# Fitting a nanobody to a Vibrio 3'-5' exonuclease

This site on a 3'-5' exonuclease from Vibrio poses a problem of mixed chemistry. Its loops and helices place lysine and arginine close to phenylalanines, isoleucines and a proline, so a binder has to cover nonpolar surface while accommodating charged groups that are costly to remove from water.

Target sequence: MPENEQTMLIVDFEATCDEGERSIPRHKMEIIEIGAVKVRLSDFQCIDEYQSLIKPVRTPILTEFCTELTGITQRDVDSASSFYEVITDFFNWCWQSSTTVAWGSWAMYDYYQLEQDCEHFFVDNELLCIEHLNLKNLYGDATHGRRRGLKNAIIEQNLSFEGRNHRGLDDAKNAYRVINHIPRFRDIVKNSIRENN

Starting nanobody (VHH): EVQLVESGGGLVQAGGSLRLSCAASGFTGIVVYEDWYRQAPGKQRVVVASIYEEGLTLYSNSVKGRFTISRDNAKNTVYLQMNSLKPEDTAVYYCAAYELLPDFTYPDYWGQGTQVTVSS

The predicted pose of the binder on its target:
Amino acid sequence: MPENEQTMLIVDFEATCDEGERSIPRHKMEIIEIGAVKVRLSDFQCIDEYQSLIKPVRTPILTEFCTELTGITQRDVDSASSFYEVITDFFNWCWQSSTTVAWGSWAMYDYYQLEQDCEHFFVDNELLCIEHLNLKNLYGDATHGRRRGLKNAIIEQNLSFEGRNHRGLDDAKNAYRVINHIPRFRDIVKNSIRENN
Amino acid sequence: EVQLVESGGGLVQAGGSLRLSCAASGFTGIVVYEDWYRQAPGKQRVVVASIYEEGLTLYSNSVKGRFTISRDNAKNTVYLQMNSLKPEDTAVYYCAAYELLPDFTYPDYWGQGTQVTVSS
Repeated sequence: MPENEQTMLIVDFEATCDEGERSIPRHKMEIIEIGAVKVRLSDFQCIDEYQSLIKPVRTPILTEFCTELTGITQRDVDSASSFYEVITDFFNWCWQSSTTVAWGSWAMYDYYQLEQDCEHFFVDNELLCIEHLNLKNLYGDATHGRRRGLKNAIIEQNLSFEGRNHRGLDDAKNAYRVINHIPRFRDIVKNSIRENN
Repeated sequence: EVQLVESGGGLVQAGGSLRLSCAASGFTGIVVYEDWYRQAPGKQRVVVASIYEEGLTLYSNSVKGRFTISRDNAKNTVYLQMNSLKPEDTAVYYCAAYELLPDFTYPDYWGQGTQVTVSS
């Protein structure tokens, strides 16, 4: 019998930025890429992926720093769809084919960035209806260690980073790999969701 | 020096209309977007409408369908047409503009505000 399987999302956003936030302070940063994976909680398998670029309109010209960091070029974003179109499509993806009960990101940055962009563009943030997990903090709990940036967590677990760091989908997939590599991390994630659902 | 000057506020009965204007001067770069904000007594300033360089307009749910933001490029003026006004629309209304300068910085500018009072 098919039932709605419970899933979680692991999400990473890339945004317009500048070194030291000089020309683009945090409150002016704007999402330019969404990357996410959908993970079935019963067996912790990645069952779907999402990636899209977004055309920035509040900080429309990428800095050299941003392009060097992410590999996302001005040409890439100039041809991308609007925030409204992409975020609407992304939210539809979040809910399709499964019961999505939580989402996580590596630290809290992505949580606050999504809220900011939704406010700026007058979009209801649909992820507010489910629990957000700070995966960086939970990594520290799972390893009885310090919280680590994603690349350092990959190294600590004797994994190699797959794809390009600072790209939404690649970062989301590598966060998934760290969680799936550590049985205690998977247990902590599942328990956090059960306690809040 | 960039200056934004709001006008068109006043007292109006519920159900009435007002048109606010924000006349701008002194830009040296590209204006990437402009907002109308409002601040009701005792509340935080919130954005109610935005207009972007290529003509996209966006509205908060509280004003959608009643307010219309527009721009006259020949006059460097942004308007807020406010229809079907409610007592809850009573606030000081501010225009803001956001510039992209050749050094890739994004300064913002604010007008001094214009009072709108909607009587029941």

Both the structures and the direction of each change in binding come from computation, and no measurement has confirmed them. Residues are numbered sequentially along each chain, not by an antibody scheme.

In the starting model, the binder's Tyr33 and Tyr52 hydrogen-bond to target Arg58, while its Val47, Leu58 and Ser60 gather around target Phe122. In CDR3, Tyr106 lies against target Pro60 and Asp108 pairs with target Lys28. Each trial mutates the reference, meaning the best design so far, and is compared with it.

## Aspartate in place of Glu53

Aspartate in place of Glu53 leaves predicted binding about the same. Neither acid makes a lasting contact with the target from this CDR2 position, so shortening the side chain probably has little to alter. The starting design remains the reference.

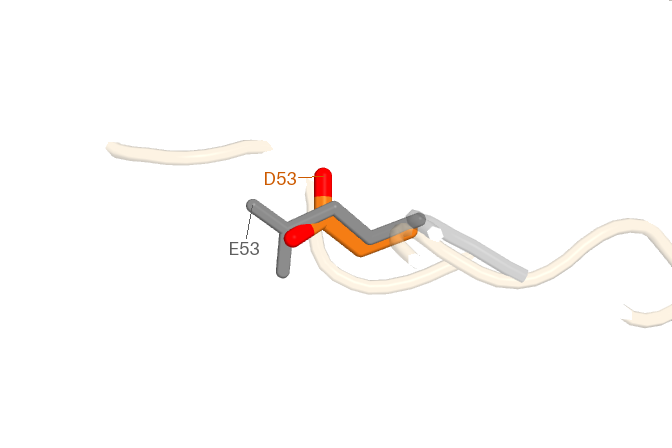
Aspartate (orange) replaces Glu53 (gray), with no target residue, blue in these close-ups, near enough to be drawn. Throughout, dashed lines are the polar contacts of just the one model drawn; a bond that most other predictions lack is treated as absent in the text.

## Lysine in place of Leu58

With lysine in place of Leu58, the nanobody is predicted to bind far more weakly. This CDR2 leucine rests against target Phe121 and Phe122, whereas the variant cannot be placed reliably on the target. A charge is presumably unwelcome against that nonpolar patch, and leucine stays.

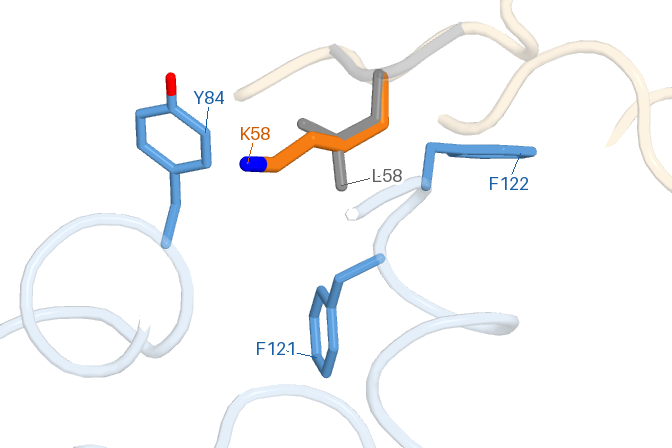
Lysine in place of Leu58 is overlaid on the reference pose beside target Tyr84, Phe121 and Phe122.

## Phenylalanine in place of Tyr52

Phenylalanine in place of Tyr52 is expected to bind about as well as the reference. The CDR2 ring still meets target Val57 and Arg58, but loses the hydrogen bond to Arg58 and the contact with target Phe121. Binder Tyr33 also loses its hydrogen bond to that arginine, and binder Asp108 its salt bridge, while binder Val32 gains contact with the arginine. The ring seems to matter more than its hydroxyl, but the mutation is not kept.

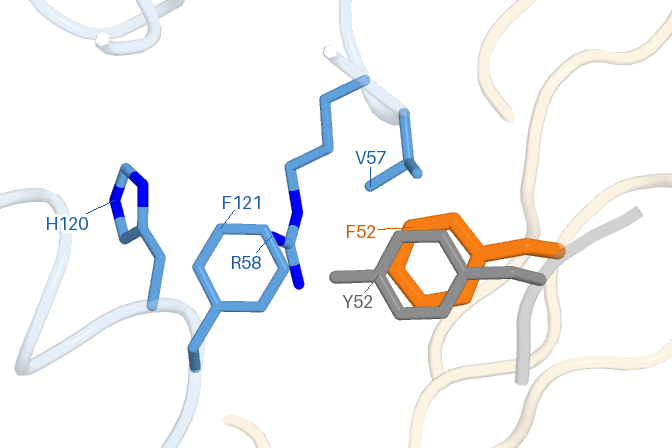
Phenylalanine in place of Tyr52 is shown with target Val57, Arg58, His120 and Phe121.

## Arginine in place of Leu58

The modelled interface deteriorates sharply with arginine in place of Leu58. Leucine's contacts with the target phenylalanines give way to an uncertain binding mode. Arginine can stack on aromatic rings, yet like lysine it appears too long or too polar here, and it is discarded.

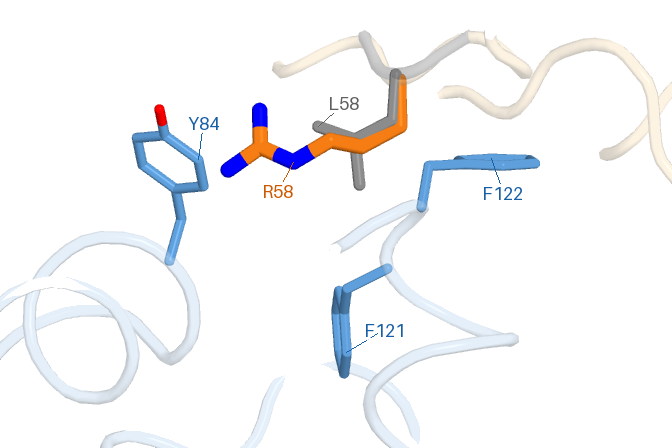
Arginine in place of Leu58 is superimposed on the reference pose near target Tyr84, Phe121 and Phe122.

## Phenylalanine in place of Leu58

The design with phenylalanine in place of Leu58 is expected to be a much weaker binder. No dependable complex emerges, although an aromatic ring might seem a natural partner for target Phe121 and Phe122. This suggests that leucine, which is retained, supplies shape as well as hydrophobicity.

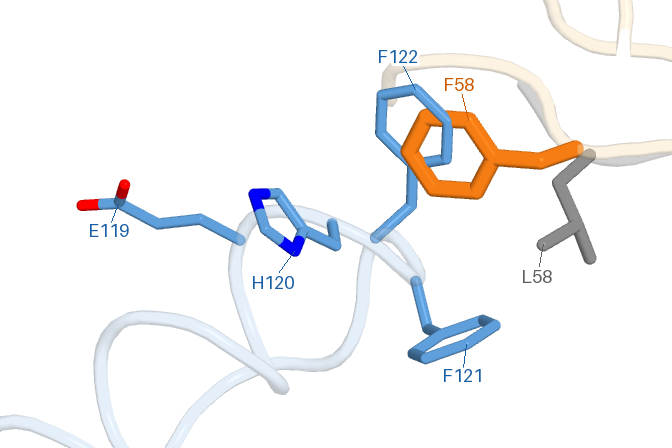
Phenylalanine in place of Leu58 is laid over the reference pose with target Glu119, His120, Phe121 and Phe122.

## Glutamine in place of Asp108

Glutamine in place of Asp108 gives a design predicted to bind more weakly. The aspartate forms a salt bridge with target Lys28, while the neutral amide finds no regular partner. Nearby in CDR3, Thr105 loses contact with target Ser23, and Tyr106 with target Ile24. The charge pair may help seat the loop, and aspartate stays.

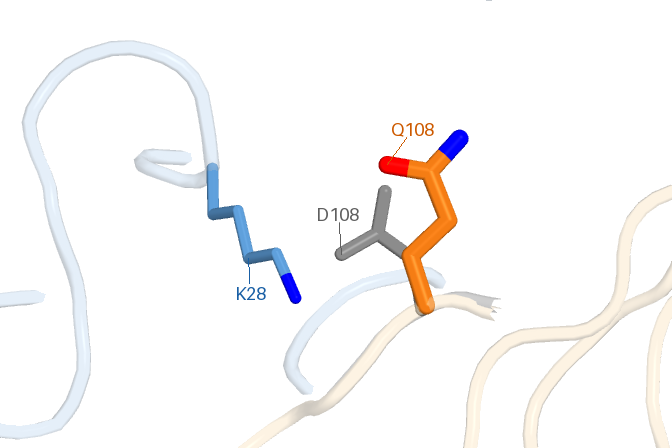
Glutamine in place of Asp108 appears with target Lys28.

## Methionine in place of Tyr106

With methionine in place of Tyr106, the modelled interface deteriorates. The tyrosine lies across target Ile24, Thr59 and Pro60 and hydrogen-bonds to the backbone of target Ile61. Methionine keeps only the Thr59 contact and a main-chain hydrogen bond to target Lys28. A new salt bridge from binder Asp35 to target Arg58 does not compensate. A slender thioether probably cannot replace a broad ring with a polar tip, so the reference stands.

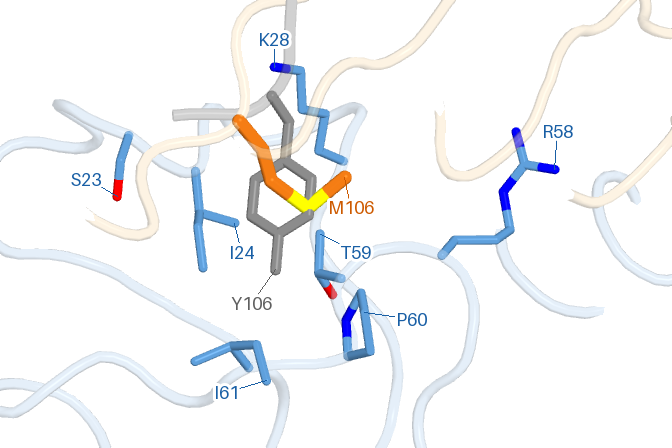
Methionine in place of Tyr106 is shown among target residues including Ile24, Lys28, Thr59, Pro60 and Ile61.

## Aspartate in place of Pro107

Predicted binding is essentially unchanged by aspartate in place of Pro107. This CDR3 proline only grazes target Lys28, and the aspartate does not engage it. Elsewhere, gains such as a hydrogen bond from binder Tyr33 to that lysine may offset losses such as binder Phe104's contact with target Ile61. The mutation is not carried forward.

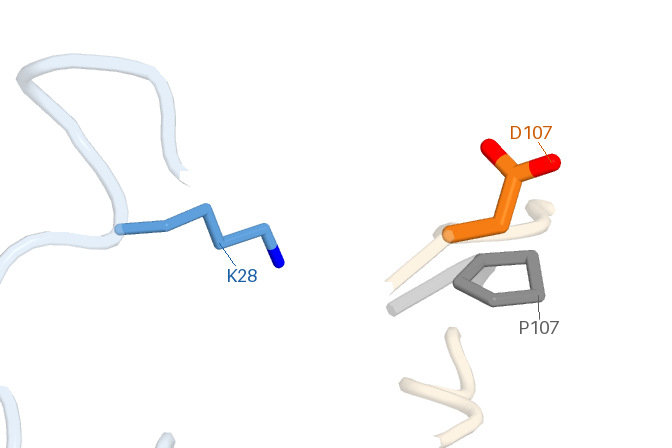
Aspartate in place of Pro107 is drawn with target Lys28.

## Tyrosine in place of Asp108

Tyrosine in place of Asp108 is expected to make a far weaker binder. The acid that paired with target Lys28 is gone, and the nanobody's placement becomes unreliable. Glutamine also removes the charge but costs less, so the ring's bulk may add a further penalty. Aspartate is kept.

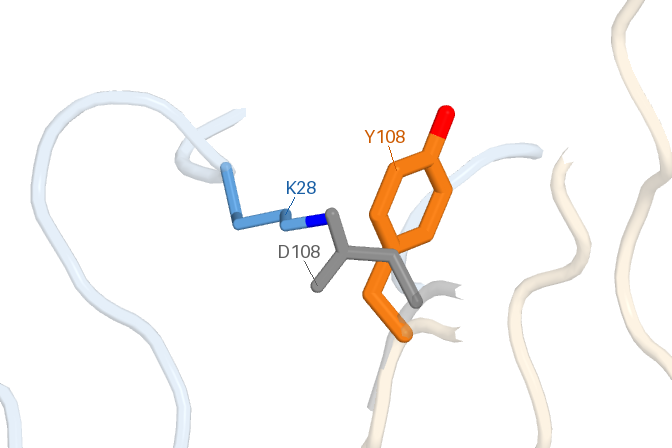
Tyrosine in place of Asp108 is shown alongside target Lys28.

## Aspartate in place of Tyr98

The nanobody is predicted to bind more weakly with aspartate in place of Tyr98. This CDR3 tyrosine has no persistent target contact, and the aspartate merely brushes target Lys28. Binder Asp35 gains a salt bridge to target Arg58 and binder Asp108 presses against the lysine, while binder Tyr52 leaves target Phe121. These contacts do not readily explain the decline, and the mutation is dropped.

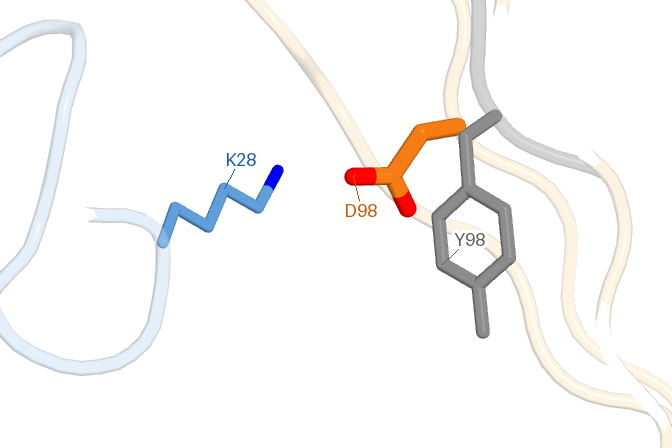
Aspartate in place of Tyr98 appears beside target Lys28.

## Arginine in place of Ser50

The modelled interface deteriorates with arginine in place of Ser50. The small CDR2 serine scarcely reaches target Phe122, whereas arginine lies against target His120 and hydrogen-bonds to its side chain and backbone. Binder Tyr33 and Tyr52 also pick up that histidine, but Tyr52 lets go of target Arg58, and binder Ser60 of target Phe122. The new contacts apparently displace more valuable ones, so serine stays.

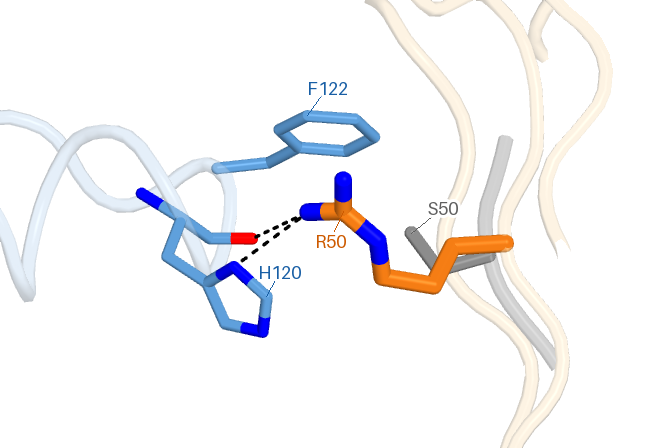
Arginine in place of Ser50 is shown with target His120 and Phe122.

## Tryptophan in place of Leu58

With tryptophan in place of Leu58, the design is expected to be a much weaker binder. Where leucine fits against target Phe121 and Phe122, the larger indole yields no trustworthy arrangement. As with phenylalanine, the likely trouble is size and shape, and the reference is unchanged.

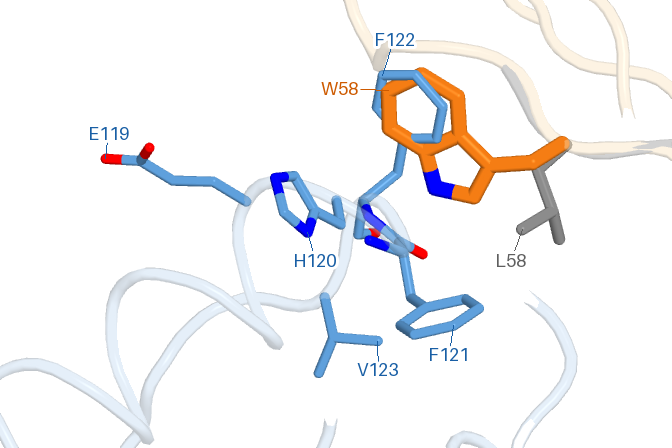
Tryptophan in place of Leu58 is overlaid on the reference pose with target residues Glu119 through Val123.

## Aspartate in place of Tyr33

Aspartate in place of Tyr33 produces a variant predicted to bind far more weakly. This CDR1 tyrosine both leans on target Arg58 and hydrogen-bonds to it. An acid could in principle pair with the arginine, but the variant has no well-defined position on the target. Losing the ring's surface is a plausible cause, and tyrosine is retained.

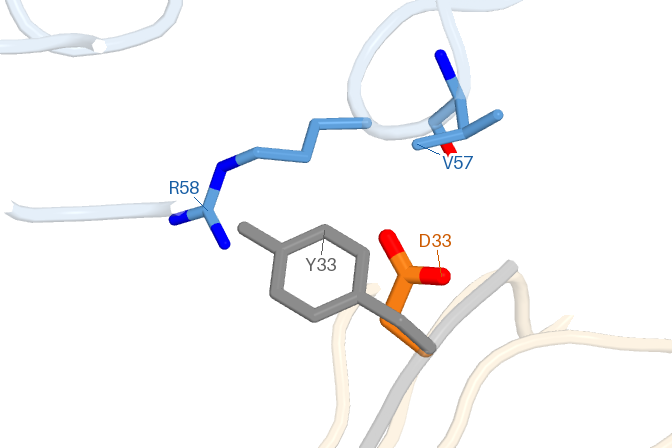
Aspartate in place of Tyr33 is superimposed on the reference pose near target Val57 and Arg58.

## Glycine in place of Glu54

With glycine in place of Glu54, the nanobody is predicted to bind more tightly. The CDR2 glutamate only skims target Lys55, glycine makes no lasting contact, and binder Tyr106 loses its hydrogen bond to the backbone of target Ile61. The contacts therefore do not explain the gain, though glycine's backbone freedom might ease the CDR2 turn. This design becomes the reference.

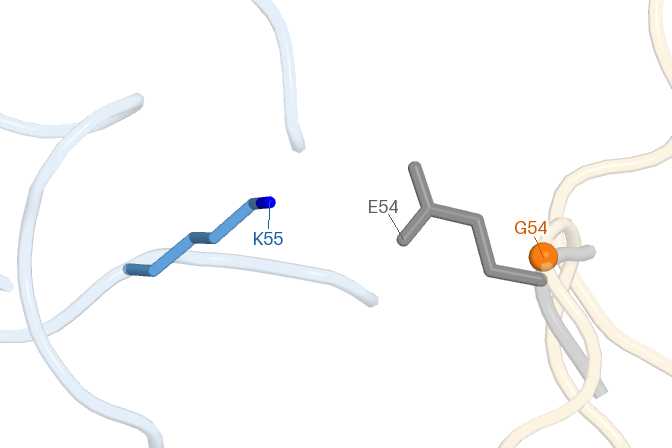
Glycine in place of Glu54 is drawn with target Lys55.

## Glutamate in place of Tyr33

Glutamate in place of Tyr33, added to the Gly54 reference, makes the modelled interface deteriorate severely. Tyrosine's hold on target Arg58 is replaced by no credible binding mode. The longer acid fails as aspartate does, supporting the inference that opposite charge cannot substitute for the ring. The mutation is discarded.

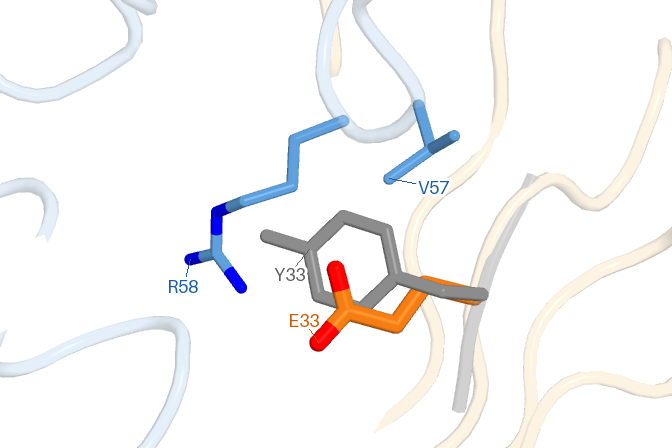
Glutamate in place of Tyr33 is laid over the reference pose with target Val57 and Arg58.

## Leucine in place of Tyr98

The design with leucine in place of Tyr98 is expected to be a stronger binder. In the Gly54 reference the tyrosine makes only glancing contact with target Lys28, whereas leucine settles against it, as does binder Asp108. Binder Tyr106 gives up its packing against that lysine but recovers its hydrogen bond to target Ile61. Binder Asp35 gains the salt bridge to target Arg58, and binder Tyr52 loses target Phe121.

The changes at Asp35, Tyr52 and Asp108 also accompany the unfavorable aspartate at position 98, so they are unlikely to explain the gain alone. More plausibly, a compact nonpolar side chain suits the lysine's hydrocarbon stem. The mutation is kept.

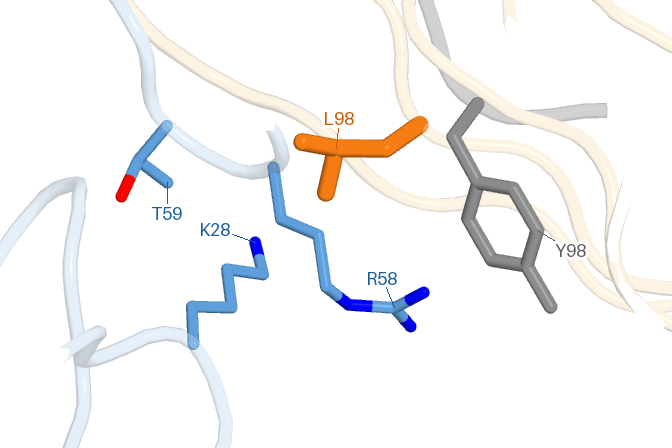
Leucine in place of Tyr98 is shown with target Lys28, Arg58 and Thr59.

## The resulting design and what the target wants

The best design carries glycine in place of Glu54 and leucine in place of Tyr98. It is predicted to bind far more tightly than the start, with a confidently modelled interface.

Final sequence: EVQLVESGGGLVQAGGSLRLSCAASGFTGIVVYEDWYRQAPGKQRVVVASIYEGGLTLYSNSVKGRFTISRDNAKNTVYLQMNSLKPEDTAVYYCAALELLPDFTYPDYWGQGTQVTVSS

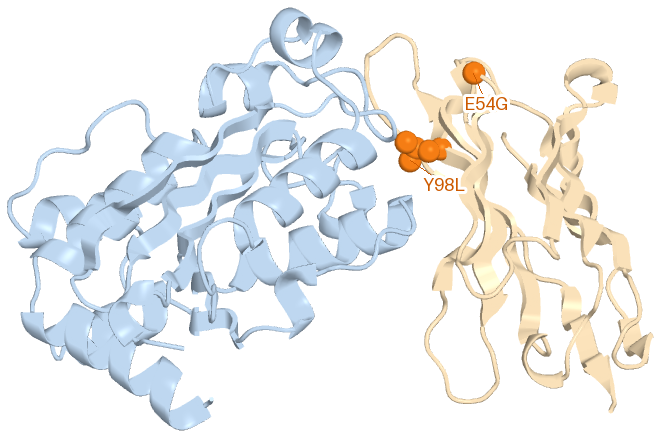
The whole final complex shows the target in pale blue and the binder in pale orange, with the mutated positions Gly54 and Leu98 as orange spheres.

The predictions favor meeting this target's positive charges with nonpolar surface as well as polar partners. Around target Arg58, that means tyrosine at binder position 33 and an aromatic ring at 52, with Asp35 adding a salt bridge in the final model. At target Lys28, it means aspartate at 108 and leucine at 98. Binder Tyr106 is favored for spanning target Ile24, Thr59 and Pro60, and binder Leu58 for its fit against target Phe121 and Phe122. Glycine is preferred to glutamate at 54, for reasons the contacts leave open.

On the binder, the predictions argue against acids at 33, aspartate at 98, basic or aromatic side chains at 58, arginine at 50, methionine at 106 and loss of the charge at 108.